# Design review of a minibinder against a DUF4232 domain-containing protein

The starting design was an 89-residue minibinder that set its third and fourth helices, and the loop after them, against a surface of a DUF4232 domain-containing protein from Pseudonocardiaceae. That surface was made mostly of loops.

Target sequence: MRPALEPDGGFCKAADLQLSFGAGDGAAGTVYRPLIFTNTSDRQCVIQGFPGVSYVGGNDGHQIGAPAFRNGSKGPAITLQPGDQASAVIGYVNIDNYDAEVCRPEPAKGLRIYPPQETASMYIPFDNPETGCSNDKLPGNQLTVQTIKAGTGQQ

Starting binder sequence: MKISDKEIDEIVDELIKIVRPKDKESFRKIMKILINAWNEEGATPDDLMDIYEKYKDQFGGFSFLAVYIISYLENVLFSRGYDLYKAPR

Predicted structure:
């Protein structure tokens, strides 16, 4: 179902955006790090809600385990002018919470990202190695994601 | 392109085991509305959250947050080889 009013210039497409990581904030059991979306196009676009977030790896970029579990409530629509930024906080759950037989750990090269309302994906590589759980029936989360907010998530 | 009614029923059965709704019949109705919106109309996860909020009050006001329901659905679909961001083919 589409919004009742189509925003001027429409929703942000993958091609309108570039991804970057913000500064991380470590917490017991989970590391939180904003994923930053920059509108690098020459047109304004609207972004709202939760991005799809998954670990990817291997030589083929396959998805490693379940996508991120959404945490919190869907936020308001954000109009991004050219150069404006929005962000979603990603939580990386410590895989040591699971036995190795349960997690079935697999190296992750980066994240596959679906901008909200978009069906085309984007990729962002990790600077440092991460490990995901490949078990598609993991009894818990390996990733969480919060709703997109204006700015870079440095609050 | 479409997931069969039988598989939809199986997906909903699995969701019931996870969510444990007190009113299973109403929960089944809402979940079928969501799955069909995705399966037949290509609704995005954000669209499904809006649909859930619209219908939950009709069926007795479920207390579960839309984001958690959609995340559970996405995980069940993933375990069955589906991607909630791509309508099935």
């Amino acid at each position: 179902m589409r919004p009742a009013l189509e925003p001027d210039g429409g929703f942000c497409k993958a091609a309108d955006l570039q991804l970057s990581f913000g500064a991380g904030d470590g917490a017991a059991g989970t590391v939180y790090r904003p994923l930053i979306f920059t509108n690098t196009s020459d047109r304004q676009c609207v972004i709202q809600g939760f991005p799809g977030v998954s670990y990817v790896g291997g030589n083929d970029g396959h998805q490693i385990g379940a996508p991120a579990f959404r945490n919190g409530s869907k936020g308001p629509a954000i109009t991004l002018q050219p150069g404006d930024q929005a962000s979603a906080v990603i939580g990386y759950v410590n895989i040591d919470n699971y036995d190795a037989e349960v997690c079935r750990p697999e190296p992750a090269k980066g994240l596959r990202i679906y901008p909200p309302q978009e069906t085309a994906s984007m990729y962002i590589p990790f600077d440092n190695p991460e490990t995901g759980c490949s078990n598609d029936k993991l009894p818990g989360n390996q990733l969480t994601v919060q709703t997109i907010k204006a700015g870079t998530g440095q609050q | 392109m479409k997931i069969s009614d039988k598989e939809i029923d199986e997906i909903v059965d699995e969701l019931i085991k996870i969510v444990r709704p007190k009113d299973k019949e109403s929960f089944r109705k809402i979940m079928k509305i969501l799955i069909n919106a995705w399966n037949e109309e290509g609704a995005t996860p954000d669209d499904l959250m809006d649909i859930y909020e619209k219908y939950k009050d009709q069926f007795g006001g479920f207390s579960f947050l839309a984001v958690y329901i959609i995340s559970y659905l996405e995980n069940v679909l993933f375990s069955r080889g589906y991607d909630l961001y791509k309508a099935p083919r």

On binder helix 3, Asp46, Met49 and Asp50 met the target around Phe50, Lys74 and Gln117. Helix 4 ran along the target stretch from Gln63 to Gln63's downstream neighbour Gly72, while binder loop residues Asp83 and Tyr85 reached target Tyr114. All structures and binding effects here are model predictions, and experiments might show something different.

## 1. Phe78Asn

Binder Phe78, on helix 4, lay against target Gln63, Gly65, Ala66, Pro67 and Asp136. Relative to the starting design, Phe78Asn was predicted to strongly disfavor complex formation. The variant could not be placed reliably on the target, probably because a small polar amide cannot cover the surface that the ring did.

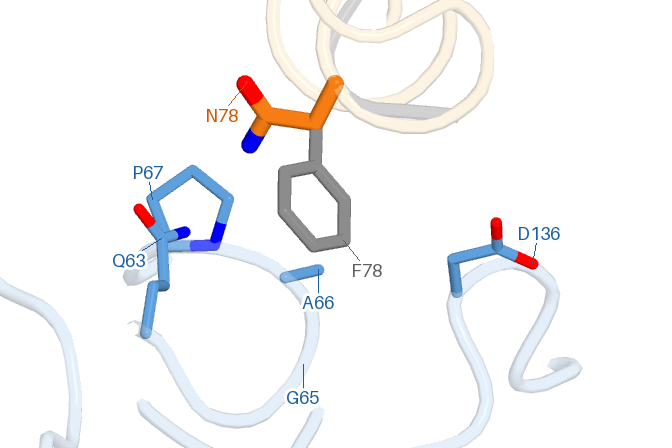
Phe78Asn overlaid on the earlier pose, with the old side chain gray, the new one orange, and target Gln63, Gly65, Ala66, Pro67 and Asp136 blue. The close-ups each come from a single predicted structure, whose polar contacts are dashed; some don't hold up in repeat predictions, and the text doesn't count them.

## 2. Asp47Glu

Binder Asp47, on helix 3, only grazed target Arg2. Asp47Glu, when placed in the starting design, shifted predicted binding very unfavorably and left the binding mode uncertain. The mutation kept the charge and added just a methylene group, so the marginal original contact does not explain a loss this large.

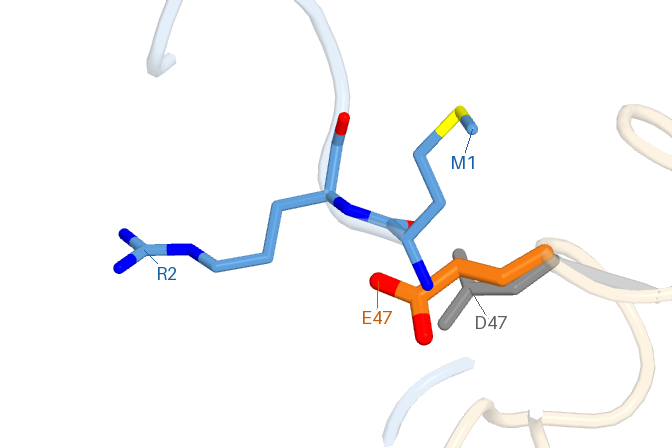
Asp47Glu overlaid on the earlier pose, near target Met1 and Arg2.

## 3. Asp46Asn

Binder Asp46 rested against target Lys74 and hydrogen-bonded to target Gln117. With Asp46Asn, the modelled complex formed far less readily, and no dependable arrangement emerged. Asparagine has nearly the same shape and can still hydrogen-bond, which suggests that the negative charge beside the target lysine was what mattered.

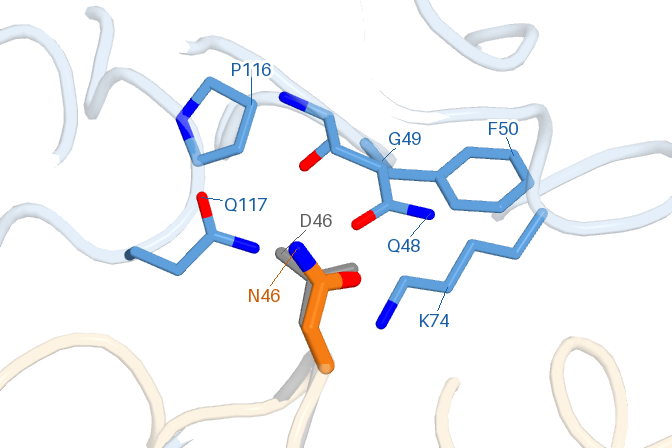
Asp46Asn superimposed on the earlier pose, with target Phe50, Lys74 and Gln117.

## 4. Phe78Val

This variant put valine in place of the binder ring that covered target Gly65, Ala66 and Pro67. Compared with the starting design, Phe78Val was predicted to disfavor the complex heavily. Its position on the target was unresolved. Valine is nonpolar but short and branched, so hydrophobicity alone appeared insufficient without the reach and flat face of a ring.

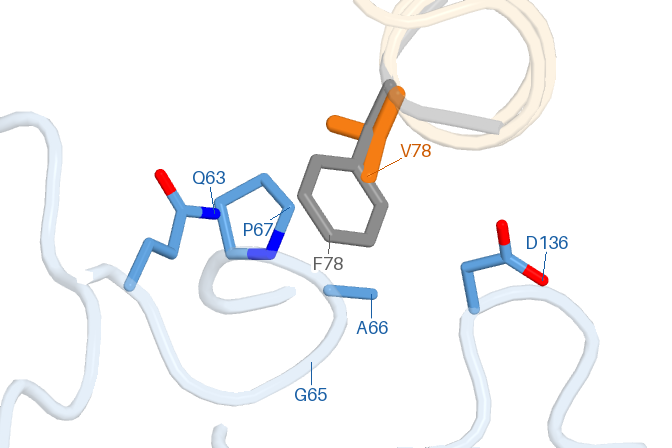
Phe78Val overlaid on the earlier pose, beside target Gln63, Gly65, Ala66, Pro67 and Asp136.

## 5. Asp50Ile

Binder Asp50, a helical turn from Asp46, formed a salt bridge with target Lys74. Placing Asp50Ile in the starting design moved computed binding sharply in the unfavorable direction, with no trustworthy bound structure. Isoleucine cannot pair with a lysine's charge, and the loss again pointed to a need for acidic partners around target Lys74. The starting design remained the current lead.

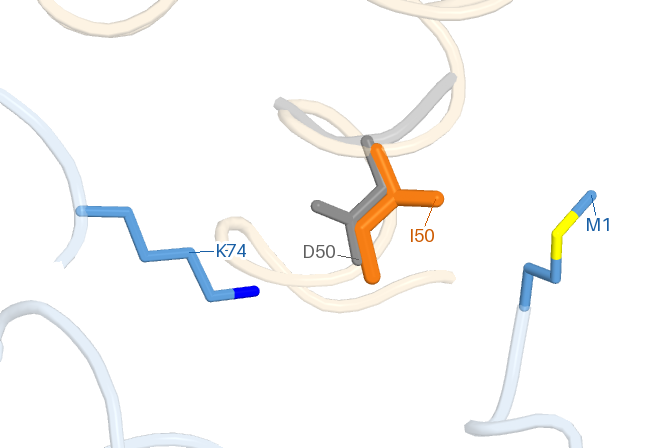
Asp50Ile superimposed on the earlier pose, with target Met1 and Lys74.

## 6. Tyr72His

Binder Tyr72, on helix 4, leaned on target Phe69. Upon the Tyr72His mutation, the complex was predicted to form far more readily, and this variant became the current lead.

His72 kept the contact with target Phe69. Elsewhere, binder Asp83 gained a salt bridge to target Arg112, and binder Tyr68 lost its hydrogen bond to target Asn71. The smaller ring may have let the binder settle differently while preserving aromatic packing, although the local contact alone does not account for the size of the gain.

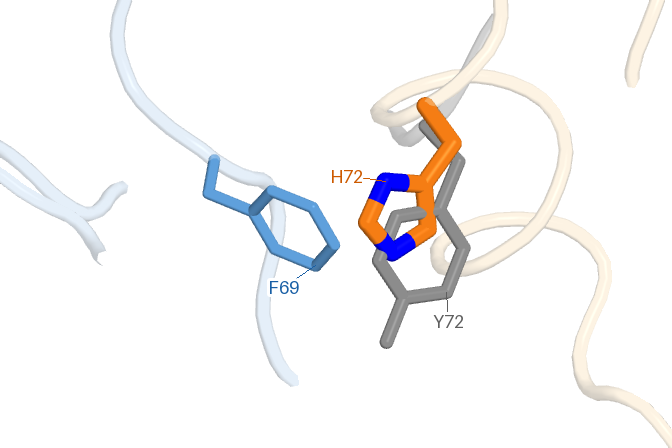
Tyr72His beside target Phe69.

## 7. Tyr85Arg

Binder Tyr85 sat against target Gly52 and Tyr114, hydrogen-bonding to the Gly52 backbone and to target Arg70. Relative to the current lead, Tyr85Arg was predicted to strongly disfavor complex formation, and it was not kept.

Arg85 still touched target Tyr114 and bonded to the target Phe50 backbone, but it brought a positive charge close to target Arg70. Binder Asp83 also lost its hydrogen bond to Tyr114. Repulsion and the missing ring probably outweighed the new contacts, which linked binder Thr44 and Asp47 to target Gln117 and binder Met49 to target Arg70.

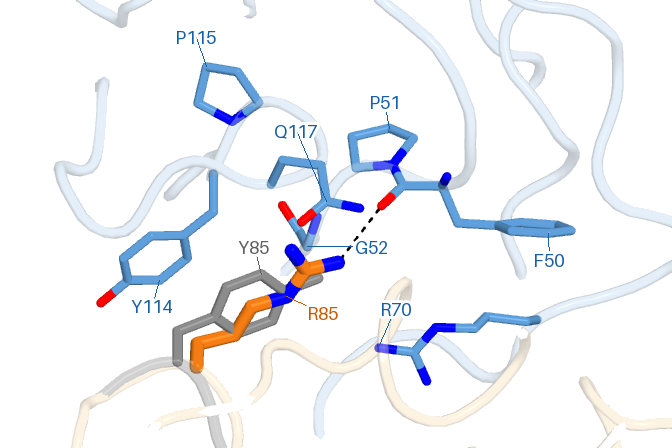
Tyr85Arg among target Phe50, Gly52, Arg70, Tyr114 and Gln117.

## 8. Asn75Asp

Binder Asn75, on helix 4, made only glancing contact with target Ala66, Pro67 and Phe69. Asn75Asp, when introduced into the current lead, shifted modelled binding very unfavorably. No reliable placement was found. One possible reason is the cost of stripping water from a carboxylate beside nonpolar residues that offer no countercharge.

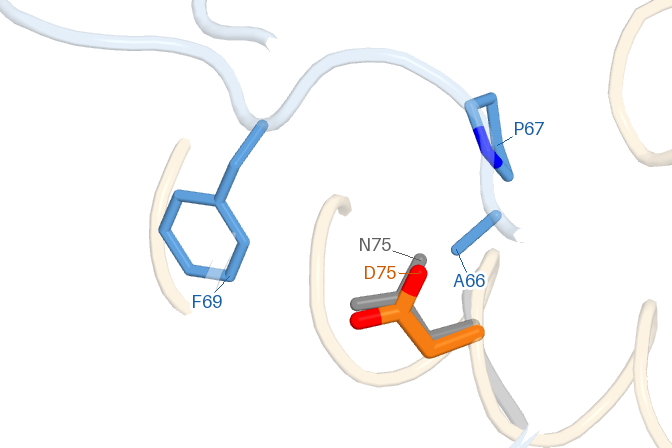
Asn75Asp overlaid on the earlier pose, next to target Ala66, Pro67 and Phe69.

## 9. Glu74Tyr and Ser79Tyr

Binder Glu74 lay against target Pro67 and formed a salt bridge with target Arg70, whereas binder Ser79 just brushed target Asp136 and Lys137. With both mutated to tyrosine, the computed complex formed much less readily and had no well-defined geometry. Losing the salt bridge or crowding the interface with rings could each have contributed, and this variant did not separate the mutations.

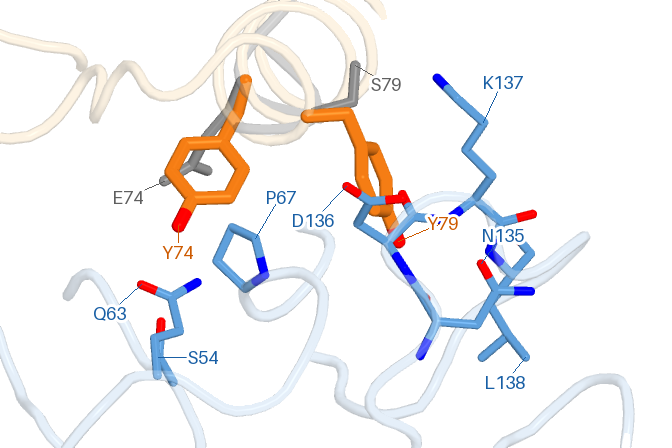
Glu74Tyr and Ser79Tyr overlaid on the earlier pose, with target residues including Gln63, Pro67, Asp136 and Lys137.

## 10. Val67Ile and Phe78Tyr

In the current lead, binder Val67 contacted target Phe50, Arg70 and Gly72, and binder Phe78 still covered the patch around target Pro67. Against that lead, Val67Ile with Phe78Tyr was predicted to disfavor complex formation, so the pair was dropped.

Tyr78 retained the ring's contacts and added a hydrogen bond to the target Gly65 backbone. Ile67 additionally reached target Asn71, while binder Met49 came away from target Phe50. The larger isoleucine may have disturbed packing around that phenylalanine, but neither mutation could be blamed from this result alone.

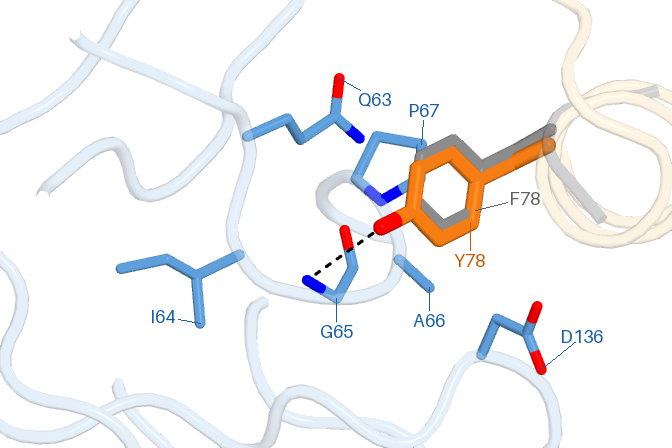
Phe78Tyr with target Gln63, Gly65, Ala66, Pro67 and Asp136.

## 11. His72Leu

Binder His72 rested on target Phe69. His72Leu, when placed in the current lead, shifted predicted binding unfavorably, and histidine stayed. Leucine touched the same target ring, and binder Met49 gained contact with target Arg70. Since tyrosine, histidine and leucine all reached Phe69, the preference may reflect histidine's combination of compact size, flatness and polarity.

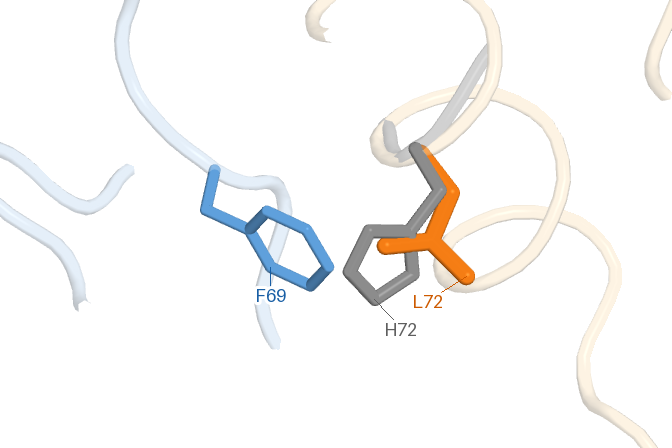
His72Leu beside target Phe69.

## 12. Met49Arg

Binder Met49, on helix 3, packed against target Phe50. After Met49Arg, the modelled complex formed far less readily. Arg49 found no lasting partner and the binder moved, losing the salt bridge from its Asp50 to target Lys74 and the contact from its Lys86 to target Tyr114. A flexible nonpolar side chain probably suited the target's ring better than a positive one, especially with target Arg70 and Lys74 in the area.

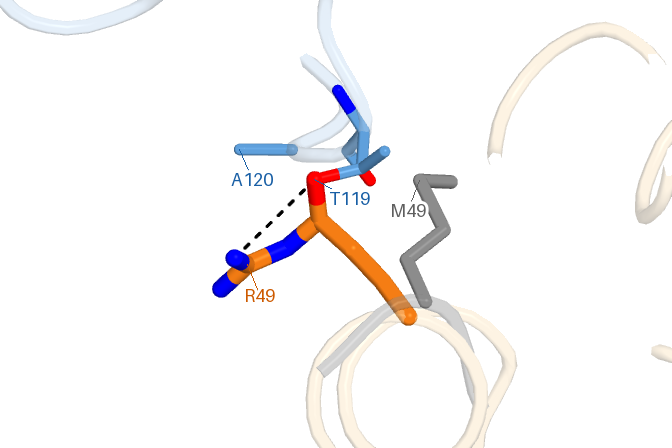
Met49Arg with the earlier binder overlaid on the new pose, showing target Thr119 and Ala120.

## 13. Asp47Lys

Binder Asp47 had no persistent target contact in the current lead. Relative to that lead, Asp47Lys was predicted to favor complex formation, and it was carried forward with Tyr72His.

Lys47 had no persistent partner either, so direct contacts do not explain the gain. Reversing the charge might have eased repulsion on a helix that also carried Asp46 and Asp50. That would be compatible with glutamate failing to help here, though it does not say why glutamate fared so much worse than aspartate.

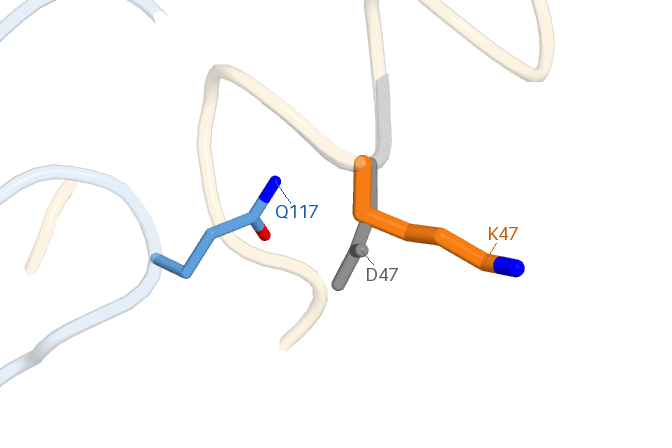
Asp47Lys shown with target Gln117.

## 14. Glu74Asp and Phe78Met

Binder Glu74 paired with target Arg70 and shared target Pro67 with binder Phe78, whose ring also reached target Gln63, Gly65, Ala66 and Asp136. With Glu74Asp and Phe78Met together, the complex was predicted to form much less readily, and its arrangement was uncertain. The shorter acid may have fallen short of the arginine, and methionine lacks a flat aromatic face. Either or both could have been responsible.

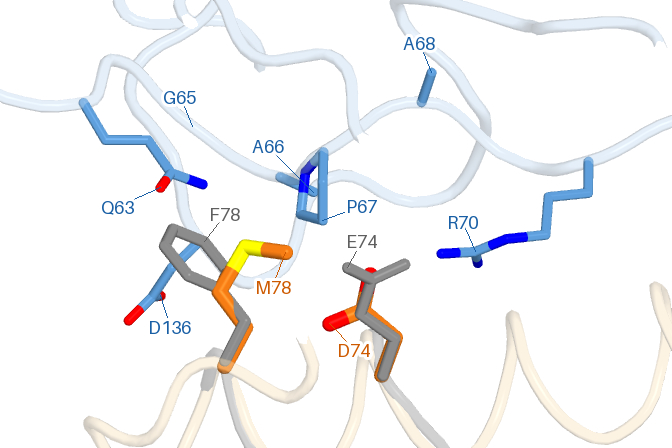
Glu74Asp and Phe78Met superimposed on the earlier pose, with target Gln63, Gly65, Pro67, Arg70 and Asp136.

## 15. Asp46Leu

In the current lead, binder Asp46 nestled among target Gly49, Lys74 and Gln117. It hydrogen-bonded to the target Phe50 backbone and held Lys74 through both a salt bridge and its own backbone. Asp46Leu in this setting shifted computed binding very unfavorably, leaving no credible docked structure. Leucine offers neither charge nor side-chain hydrogen bonds, and together with Asp46Asn the result suggested that this site needs a carboxylate.

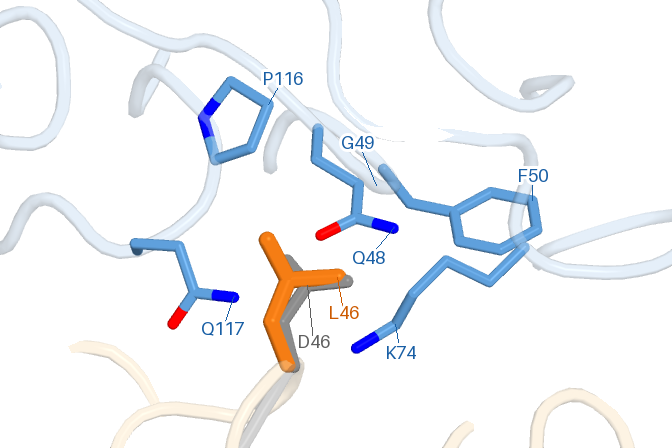
Asp46Leu overlaid on the earlier pose, among target Gly49, Phe50, Lys74 and Gln117.

## 16. Val67Ser and Asp83Asn

Binder Val67 touched target Phe50, Arg70 and Gly72, while binder Asp83 formed a salt bridge with target Arg112 and a hydrogen bond with target Tyr114. With Val67Ser and Asp83Asn, the modelled complex formed more readily, and both mutations joined the current lead.

Ser67 stayed against target Phe50 and Arg70 and hydrogen-bonded to the Gly72 backbone. Asn83 kept the Tyr114 bond but gave up the salt bridge. Binder Asp46 gained a hydrogen bond to target Gln117 as binder Thr44 lost contact with it, and binder Leu65 met target Gly72. A small hydroxyl side chain plausibly suited the exposed backbone of this loop, but neither mutation was tested alone.

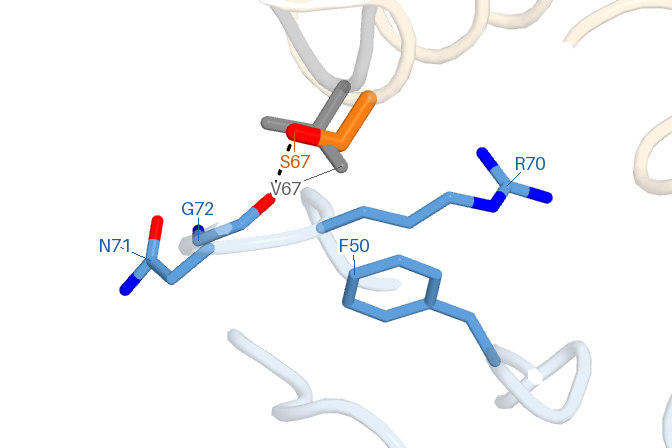
Val67Ser with target Phe50, Arg70, Asn71 and Gly72.

## 17. Phe78Tyr

Binder Phe78 still lay across target Gln63, Gly65, Ala66, Pro67 and Asp136. Relative to the current lead, Phe78Tyr alone was predicted to leave complex formation essentially unaffected, and phenylalanine was retained.

Tyrosine kept the same packing and again bonded to the target Gly65 backbone, perhaps only repaying the cost of taking its hydroxyl out of water. This made Val67Ile the likelier cause of the loss in variant 10, although the lead had changed in between.

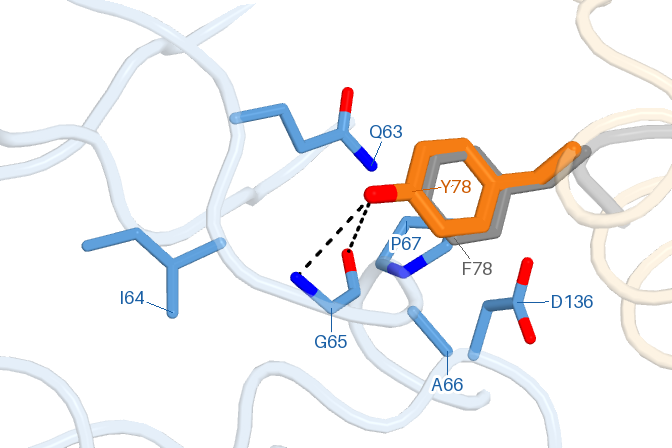
Phe78Tyr beside target Gln63, Ile64, Gly65, Ala66, Pro67 and Asp136.

## 18. Glu74Ala

Binder Glu74 lay along target Pro67 with its carboxylate paired to target Arg70. Glu74Ala, when placed in the current lead, shifted predicted binding very unfavorably and was not kept. Ala74 made no stable contact, the binder changed position, and its Asp46 lost hold of target Lys74 and Gln117. Glu74 therefore appeared to help set the placement of the whole binder, and its replacement may also have contributed to the losses in variants 9 and 14.

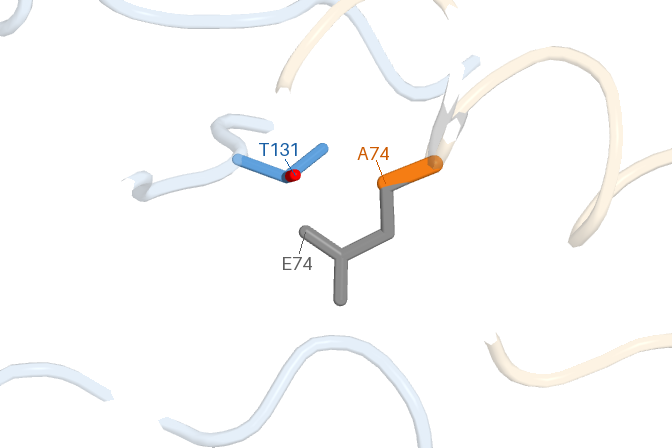
Glu74Ala with the earlier binder overlaid on the new pose, showing target Thr131.

## The final design

The best design overall was variant 16, which carried Asp47Lys, Val67Ser, Tyr72His and Asp83Asn. Its predicted binding was far better than that of the starting design, and its interface was modelled with confidence.

Final binder sequence: MKISDKEIDEIVDELIKIVRPKDKESFRKIMKILINAWNEEGATPDKLMDIYEKYKDQFGGFSFLASYIISHLENVLFSRGYNLYKAPR

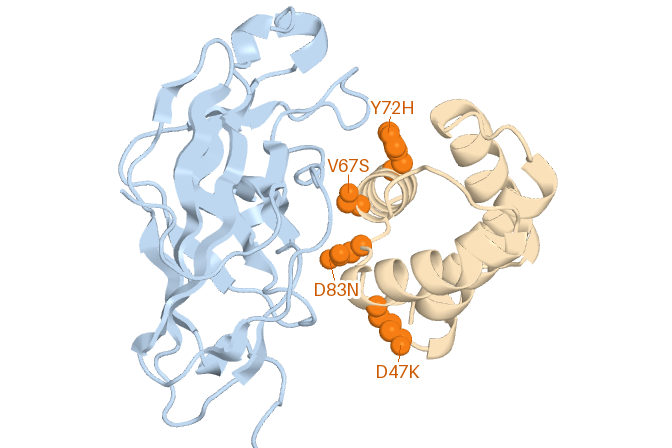
The whole final complex, with the target pale blue, the binder pale orange and the side chains that differ from the start as orange spheres.

## What this target wants from a binder

The predictions favored acidic side chains facing the target's positive charges: aspartates at binder positions 46 and 50 for target Lys74, and glutamate at 74 for target Arg70. They also favored phenylalanine or tyrosine at binder position 78 over the target's Gly65 to Pro67 stretch, methionine at 49 against target Phe50, and tyrosine at 85 beside target Gly52 and Tyr114.

Around those anchors, histidine was preferred to tyrosine or leucine at binder position 72, facing target Phe69. Serine at 67 and asparagine at 83 were favored as a pair, and lysine was favored at 47 without a direct contact to explain it.

The predictions argued against neutralizing the anchoring acids, shrinking position 78 to asparagine or valine, and placing arginine at 49 or 85. They also disfavored glutamate at 47, aspartate at 75 and, less certainly, isoleucine at 67. The results at 47 and 75 suggest caution even with conservative mutations at positions that scarcely contact the target.